Side-chain replacements in a nanobody against UPF0147 protein GXO28_07170

The target is UPF0147 protein GXO28_07170 from Methanopyri, or possibly one domain of it.

Target sequence: MTDYSQIFEQCRQLLDERIIQDDQIPRNVRRAAKKAIEILEDEGQSPGVRASTAISTLEEVVNDQNTPEYARPVLLQVIAALEQVRDEV

Starting nanobody, numbered sequentially along the chain: QVQLQESGGGLVQAGDSLRLSCAASGRTFSILIVGWFRQAPGKEREFVAGIEWLTGSTHYADFVKGRFTISRDNVKNTVYLQMNSLKPEDTAVYYCAADKNGYGRYVPSAFNYWGQGTQVTVSS

In silico complex, binder last:
């Protein structure tokens, strides 16, 4: 059984460490990562809704022309992990 | 600040199996991918297998598909390489490597954390 709270925390740590803390990454991408974390932390919503909404938020920037090449794999792996949570509900 | 330590190498005969382990410590929450590489004497390091830390998705070099399996245990922060049906040409030092970025290439320059290596020797 997947512990969604552990997956959400892992996603938060990865986004913070690899996206938010890197000031060479454009502000819109860093803001999307911060917003995704806030969405994942909103315990007033079901895990599936939190995962789906965070995915949508990150998808807005993953294909942005200004998103650095090295940031895309981070965003894509987080999206993929959240899809696993969404699909298990 | 990720440290990697390989274990499980040794001397075996053709057809045997070995299981390599790579224990990760430090800031393991920042790991994106872990890869196994190998280097035979006089050759370049070459990619063997990789796994995404968060999702568990795997990728294999063509020459080892079907014989080797990579897996992970995120509770133990350990990645495994199960090597079956070993051949003398598998003789090499095997290295565990973690994450630099995902340019879609599994080459040594794409990884910045490395273990010290474990010798695998396969005799005929």
């Amino acid at each position: 059984m997947t512990d969604y709270s552990q997956i959400f925390e892992q996603c938060r740590q990865l986004l913070d460490e690899r996206i938010i803390q890197d000031d060479q990454i454009p502000r819109n991408v860093r803001r999307a990562a911060k917003k995704a974390i806030e969405i994942l932390e909103d315990e007033g919503q079901s895990p599936g809704v939190r995962a789906s909404t965070a995915i949508s938020t990150l998808e807005e920037v993953v294909n942005d022309q200004n998103t650095p090449e090295y940031a895309r794999p981070v965003l894509l792996q987080v999206i993929a992990a959240l899809e696993q949570v969404r699909d298990e509900v | 600040q990720v440290q990697l330590q390989e274990s499980g190498g040794g001397l075996v005969q053709a057809g045997d199996s070995l299981r390599l382990s790579c224990a990760a410590s430090g800031r393991t929450f920042s790991i994106l991918i872990v890869g196994w590489f190998r280097q035979a004497p006089g050759k370049e390091r070459e990619f063997v297998a990789g796994i995404e830390w968060l999702t568990g998705s795997t990728h294999y070099a063509d020459f080892v598909k079907g014989r080797f399996t990579i897996s992970r245990d995120n509770v133990k922060n350990t990645v495994y390489l199960q090597m079956n049906s070993l051949k003398p040409e598998d003789t090499a030092v095997y290295y565990c490597a973690a994450d630099k970025n995902g340019y879609g290439r599994y080459v040594p320059s794409a990884f910045n954390y490395w273990g010290q290596g474990t010798q695998v020797t396969v005799s005929s």

All structures and binding effects described here come from computation, not measurement.

The first design makes the nanobody replacements Glu52Asn and Tyr103Pro, and predicted binding falls far below that of the start. Glu52 in CDR2 originally rests against target Gln77, while Tyr103 in CDR3 grazes target Glu69 and Tyr70. Asparagine is shorter than glutamate and proline restricts the backbone, but the variant has no reliable placement from which to judge either effect.

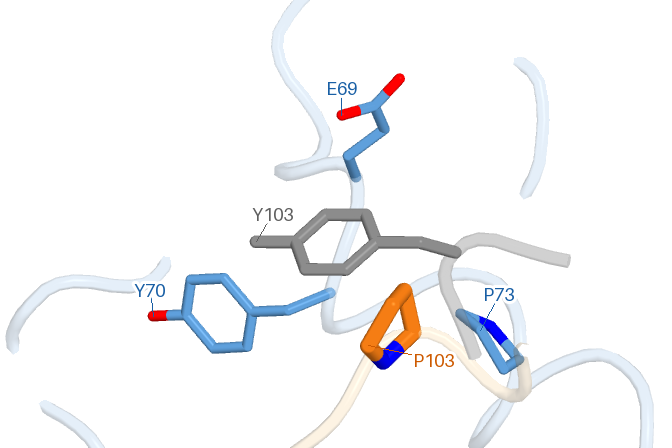
Tyr103Pro overlaid on the earlier pose near target Glu69, Tyr70 and Pro73, with the old side chain gray, the new one orange and target residues blue. In every panel, a dashed line is a polar contact in that particular model; the discussion ignores those that don't recur across predictions.

Phe29Leu and Leu32Thr, both in CDR1, sharply reduce predicted binding. Phe29 lies against target Gln13 and Glu17, and Leu32 against target Pro73, Val74 and Gln77. The new complex is too uncertain to read, though the smaller, more polar threonine may cover the nonpolar proline and valine poorly.

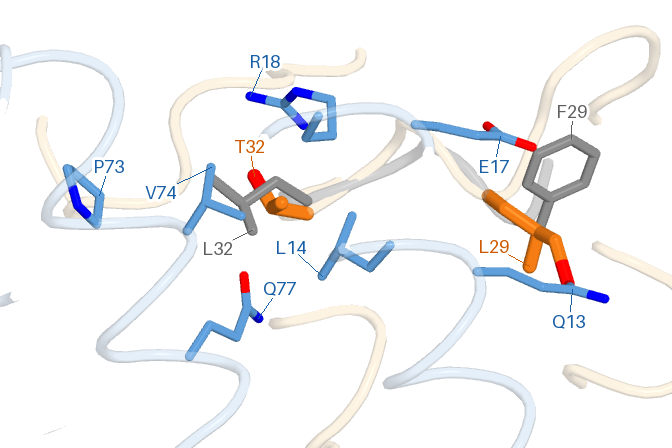
Leu32Thr and Phe29Leu with target Gln13, Glu17, Pro73, Val74 and Gln77.

With Leu54Phe and Tyr103Asp, computed binding goes down steeply. Leu54 in CDR2 nestles among target Gln10, Gln77, Val78 and Ala81, whereas Tyr103 is peripheral. A rigid ring may be too bulky for the leucine's place, but no dependable pose emerges to test that idea.

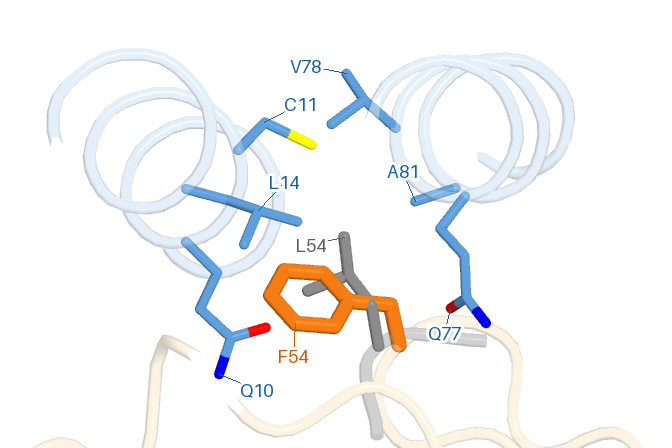
Leu54Phe among target Gln10, Cys11, Leu14, Gln77, Val78 and Ala81.

Val34Met with Glu52Tyr improves predicted binding, making this the best design so far. CDR1 position 34 has no lasting target contact before or after. Tyr52 meets target Gln77 as glutamate did, but offers a broad, uncharged face that may suit it better. Nanobody Leu54 now reaches target Cys11, and the Thr55 side chain hydrogen bonds to target Gln77. Backbone hydrogen bonds from Leu32 and Leu54 to target Gln77, and from Thr55 to target Gln84, disappear. Both replacements carry forward, with their separate contributions unresolved.

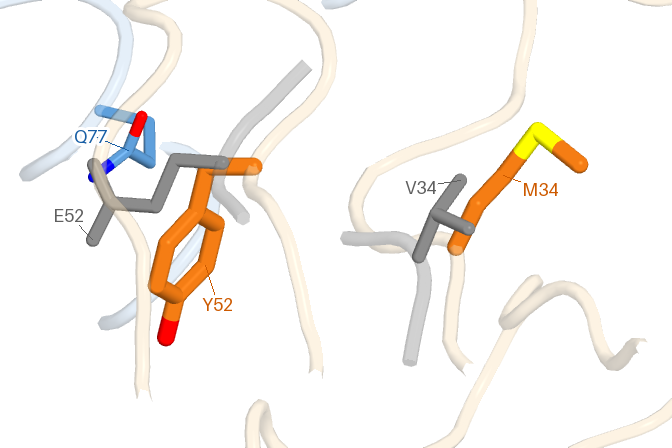
Glu52Tyr and Val34Met, shown with target Gln77.

Predicted binding is reduced when Tyr52Arg and Asn101Ser are added. Arg52 only brushes target Gln77, and position 101 in CDR3 trades faint contact with target Arg18 and Tyr70 for faint contact with target Pro73. Despite gains elsewhere, nanobody Leu54 loses target Cys11 and Thr55 loses its hydrogen bond to target Gln77. A flexible, charged side chain may settle less well here than the ring.

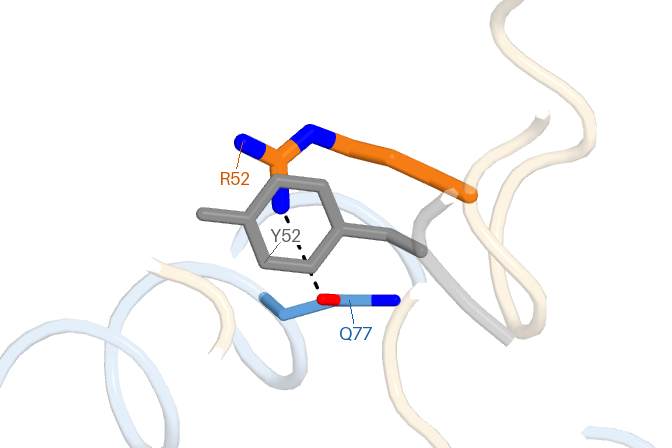
Tyr52Arg beside target Gln77.

Tyr52Glu with Asn112Asp also sends computed binding down. The restored glutamate scarcely reaches target Gln77, and CDR3 position 112 makes no consistent contact in either form. Nanobody Leu54 regains its backbone bond to target Gln77, but Thr55 loses its bond there, and the salt bridge from nanobody Asp99 to target Arg18 breaks. Together with the arginine result, this suggests that charge of either sign is unhelpful at 52.

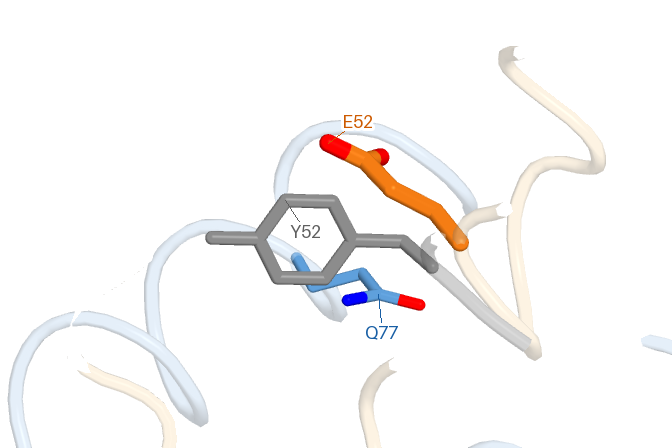
Tyr52Glu next to target Gln77.

For Phe29His with Trp53Leu, computed binding goes up. Phenylalanine could only lie against target Gln13 and Glu17; histidine keeps a flat ring and adds a hydrogen bond to that glutamate, plausibly a better match for a polar patch. CDR2 position 53 has no persistent contact either way, although it could act through loop shape. Nanobody Leu32 shifts from target Gln77 toward Leu14, and Tyr103 settles against target Pro73. Both replacements join the best design so far.

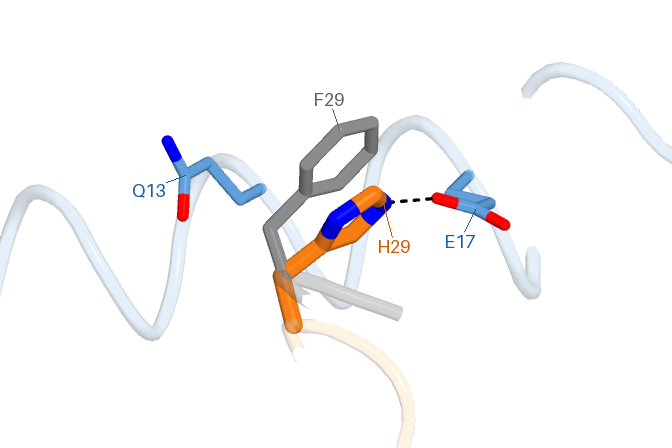
Phe29His with target Gln13 and Glu17.

Tyr52Thr and Tyr103Asn lower predicted binding greatly. Thr52 still sits against target Gln77, while Asn103 gives up the tyrosine's close contact with target Pro73 and merely skims target Glu69, Tyr70 and Pro73. Two large rings have become small polar groups, but the modest contact changes do not explain so large a fall.

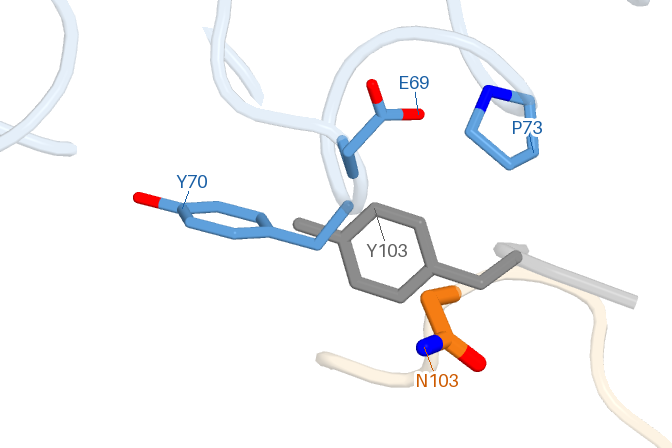
Tyr103Asn near target Glu69, Tyr70 and Pro73, with the earlier nanobody overlaid on the new pose.

Tyr52Ile and Tyr103Asp raise predicted binding, and both enter the best design so far. Ile52 keeps the contact with target Gln77, so an aromatic ring is not required. Asp103 loosens the contact with target Pro73, much as asparagine did. Nanobody Leu32 returns to target Gln77, and Leu54 takes over its contact with target Leu14. Isoleucine is branched like threonine but larger and nonpolar, which may help, although the two designs also differ at 103. Since aspartate is tolerated here, Leu54Phe becomes the likelier cause of the earlier Leu54Phe and Tyr103Asp result.

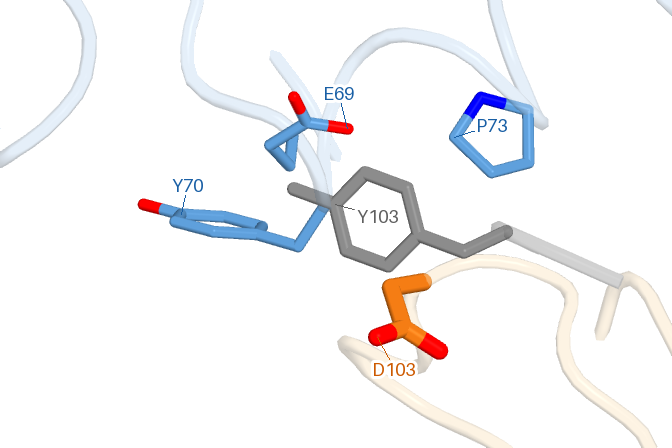
Tyr103Asp near target Glu69, Tyr70 and Pro73, with the earlier nanobody superposed on the new pose.

Computed binding drops heavily with Thr55Ser and Lys100Asp. In the best design so far, Thr55 in CDR2 hydrogen bonds to target Gln77 and lies against target Ala80 and Ala81, while Lys100 in CDR3 bonds through its backbone to target Arg18. Serine lacks a methyl group that may suit the alanines, and aspartate reverses the charge at 100. The new pose is too uncertain to separate these effects.

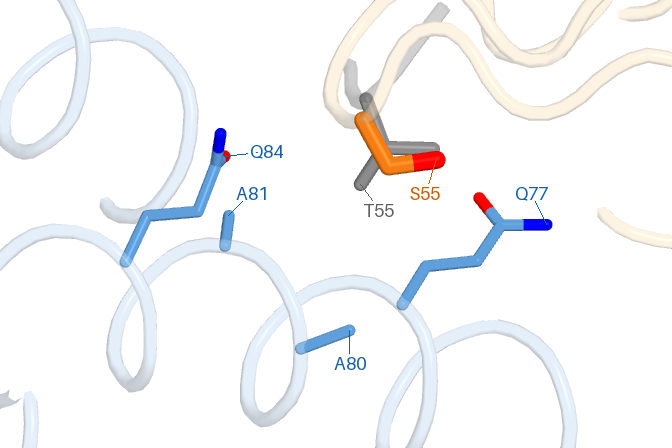
Thr55Ser with target Gln77, Ala80, Ala81 and Gln84.

Arg27Phe with Asn101Val leaves predicted binding much reduced, without a credible docked arrangement. Arg27 in CDR1 forms a salt bridge with target Glu17, which phenylalanine cannot make. Asn101 by now rests against target Tyr70, and valine replaces its amide with a branched hydrocarbon. The missing charge pair is a reasonable suspect, though it is not tested alone.

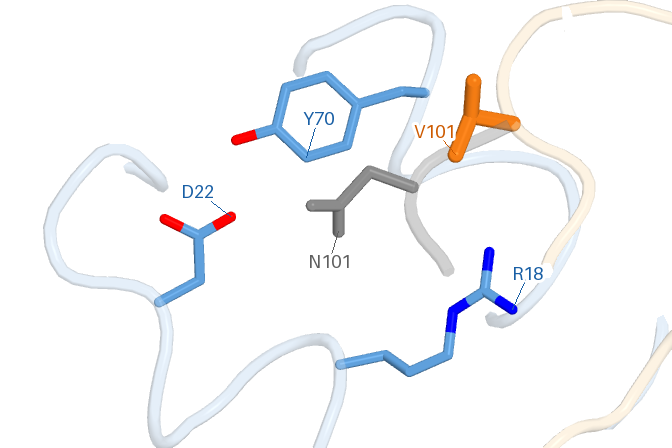
Asn101Val overlaid on the earlier pose near target Arg18, Asp22 and Tyr70.

Leu32Asn and Asp99Thr bring a large decline in computed binding. Asparagine puts a polar amide where leucine covered target Pro73 and Val74, and threonine removes the CDR3 charge that paired with target Arg18. Either could be costly, and the variant's own contacts cannot be established.

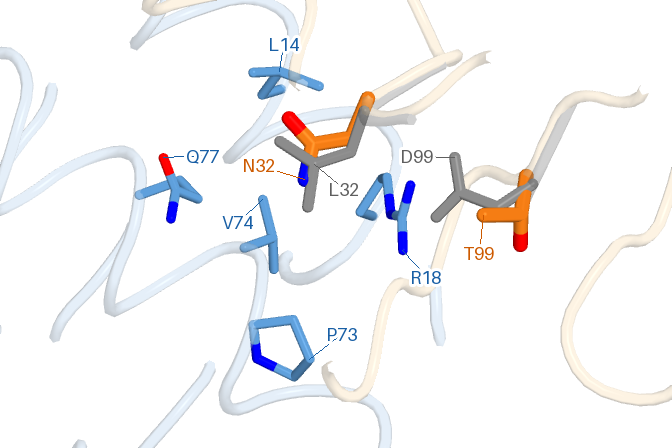
Leu32Asn and Asp99Thr overlaid on the earlier pose with target Leu14, Arg18, Pro73, Val74 and Gln77.

After Ile52Leu and Asp99Tyr, predicted binding is far weaker and the pose is unresolved. Leucine keeps the nonpolar character of the isoleucine beside target Gln77 but moves its branch point. Tyrosine cannot maintain the salt bridge to target Arg18. That is the more drastic change, so the result says little about leucine alone.

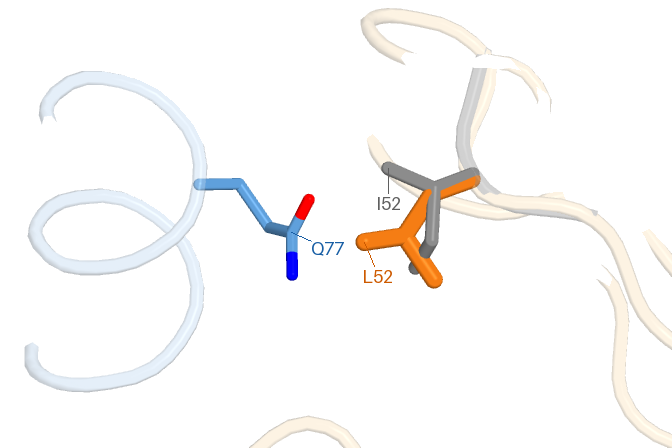
Ile52Leu placed on the earlier pose beside target Gln77.

Leu32Phe with Thr55Arg cuts computed binding severely. Both side chains grow, one against target Pro73, Val74 and Gln77, the other against target Gln77, Ala80 and Ala81. Crowding at these close contacts is a possible reason, though no trustworthy complex is available to show it.

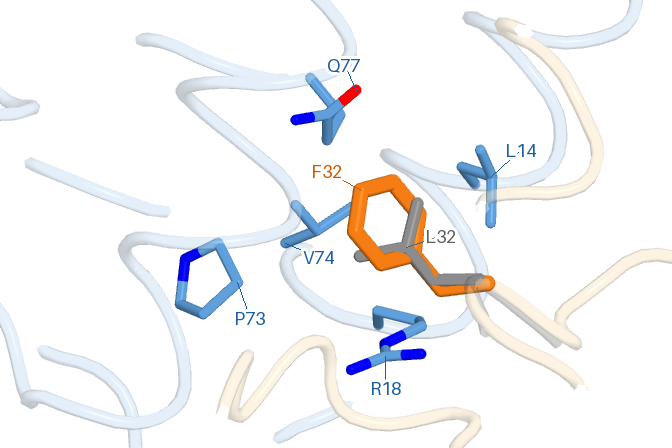
Leu32Phe overlaid on the earlier pose with target Leu14, Arg18, Pro73, Val74 and Gln77.

With Ile52Ser and Thr55Gln, predicted binding is strongly reduced. Ser52 exchanges the isoleucine's packing for a hydrogen bond to target Gln77. Gln55 leans on that same residue but loses the threonine's hydrogen bond and its contacts with target Ala80 and Ala81. The new bond apparently does not make up for what is lost.

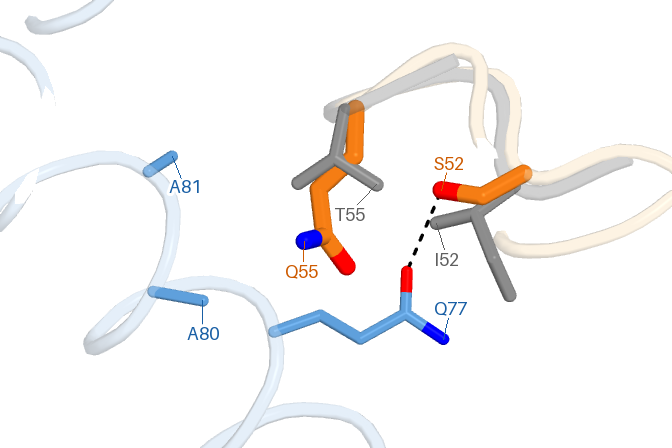
Thr55Gln and Ile52Ser with target Gln77, Ala80 and Ala81.

Thr28Val and Gly102Tyr take computed binding down a long way, leaving the nanobody's placement in doubt. Thr28 in CDR1 has no regular target contact, while Gly102 in CDR3 passes lightly by target Arg18, Tyr70 and Pro73. A large ring there might collide with the target or disturb a loop shape that relies on glycine.

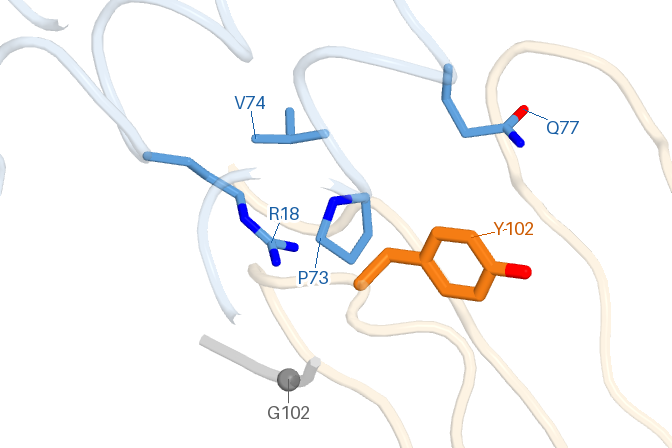
Gly102Tyr overlaid on the earlier pose near target Arg18, Pro73, Val74 and Gln77.

Predicted binding suffers badly with Leu54Val and Asp99Tyr, and no convincing pose results. Leu54 spans target Gln10, Cys11, Leu14, Gln77, Val78 and Ala81, a largely nonpolar site that the shorter valine may underfill. The salt bridge to target Arg18 is also removed, and Asp99Tyr has already accompanied a large fall, so valine's share is unknown.

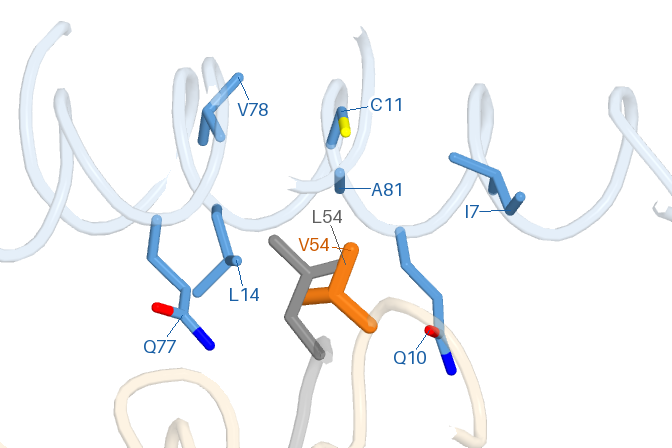
Leu54Val among target Gln10, Cys11, Leu14, Gln77, Val78 and Ala81.

Ile31Lys with Gly104Asn gives much lower computed binding. Ile31 in CDR1 lightly contacts target Leu14 and Arg18, and Gly104 in CDR3 just reaches target Pro73. These slight contacts do not explain the outcome, and the variant cannot be positioned reliably. Repulsion between lysine and target Arg18, or a changed loop shape, are possibilities.

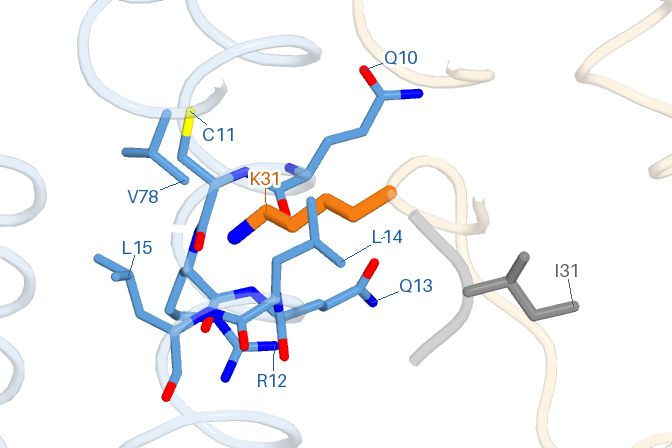
Ile31Lys overlaid on the earlier pose near target Gln10, Cys11, Gln13, Leu14 and Val78.

The best design overall is the one produced by Tyr52Ile and Tyr103Asp. Relative to the start it carries Phe29His, Val34Met, Glu52Ile, Trp53Leu and Tyr103Asp. Its predicted binding is far better, and its interface is modelled with confidence.

Final sequence: QVQLQESGGGLVQAGDSLRLSCAASGRTHSILIMGWFRQAPGKEREFVAGIILLTGSTHYADFVKGRFTISRDNVKNTVYLQMNSLKPEDTAVYYCAADKNGDGRYVPSAFNYWGQGTQVTVSS

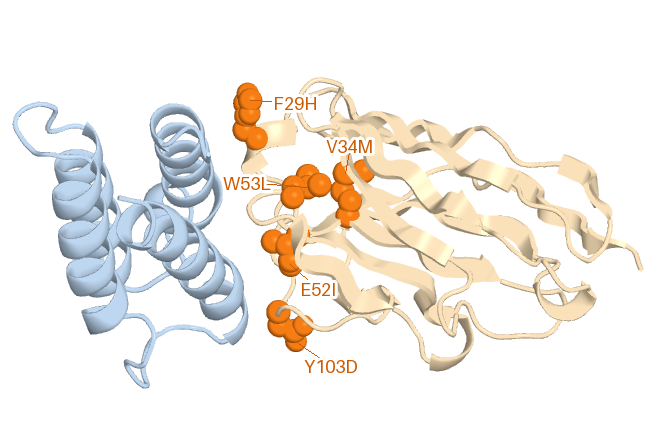
The final complex, with the target pale blue, the nanobody pale orange and side chains that differ from the start as orange spheres.

On this target's helical surface, the predictions favor medium-sized nonpolar side chains in the middle of the interface. Nanobody Leu54 fills the site around target Cys11, Leu14, Val78 and Ala81, and Leu32 covers target Pro73 and Val74. Position 52 does best with isoleucine or tyrosine against target Gln77, while Thr55 combines a hydrogen bond to that glutamine with a close fit to target Ala80 and Ala81.

Along the charged edge, they favor complementary partners: nanobody Arg27 for target Glu17, and Asp99 for target Arg18, which also bonds to the backbones of nanobody Ser30 and Lys100. His29 supplies a polar ring, which in the final model hydrogen bonds to target Gln13, and Asn101 rests against target Tyr70.

Because replacements always come in pairs, the cautions are inferences. The predictions disfavor resizing the side chains at 32, 54 and 55, placing charged or small polar residues at 52, removing either salt bridge, and enlarging the glycines at 102 and 104.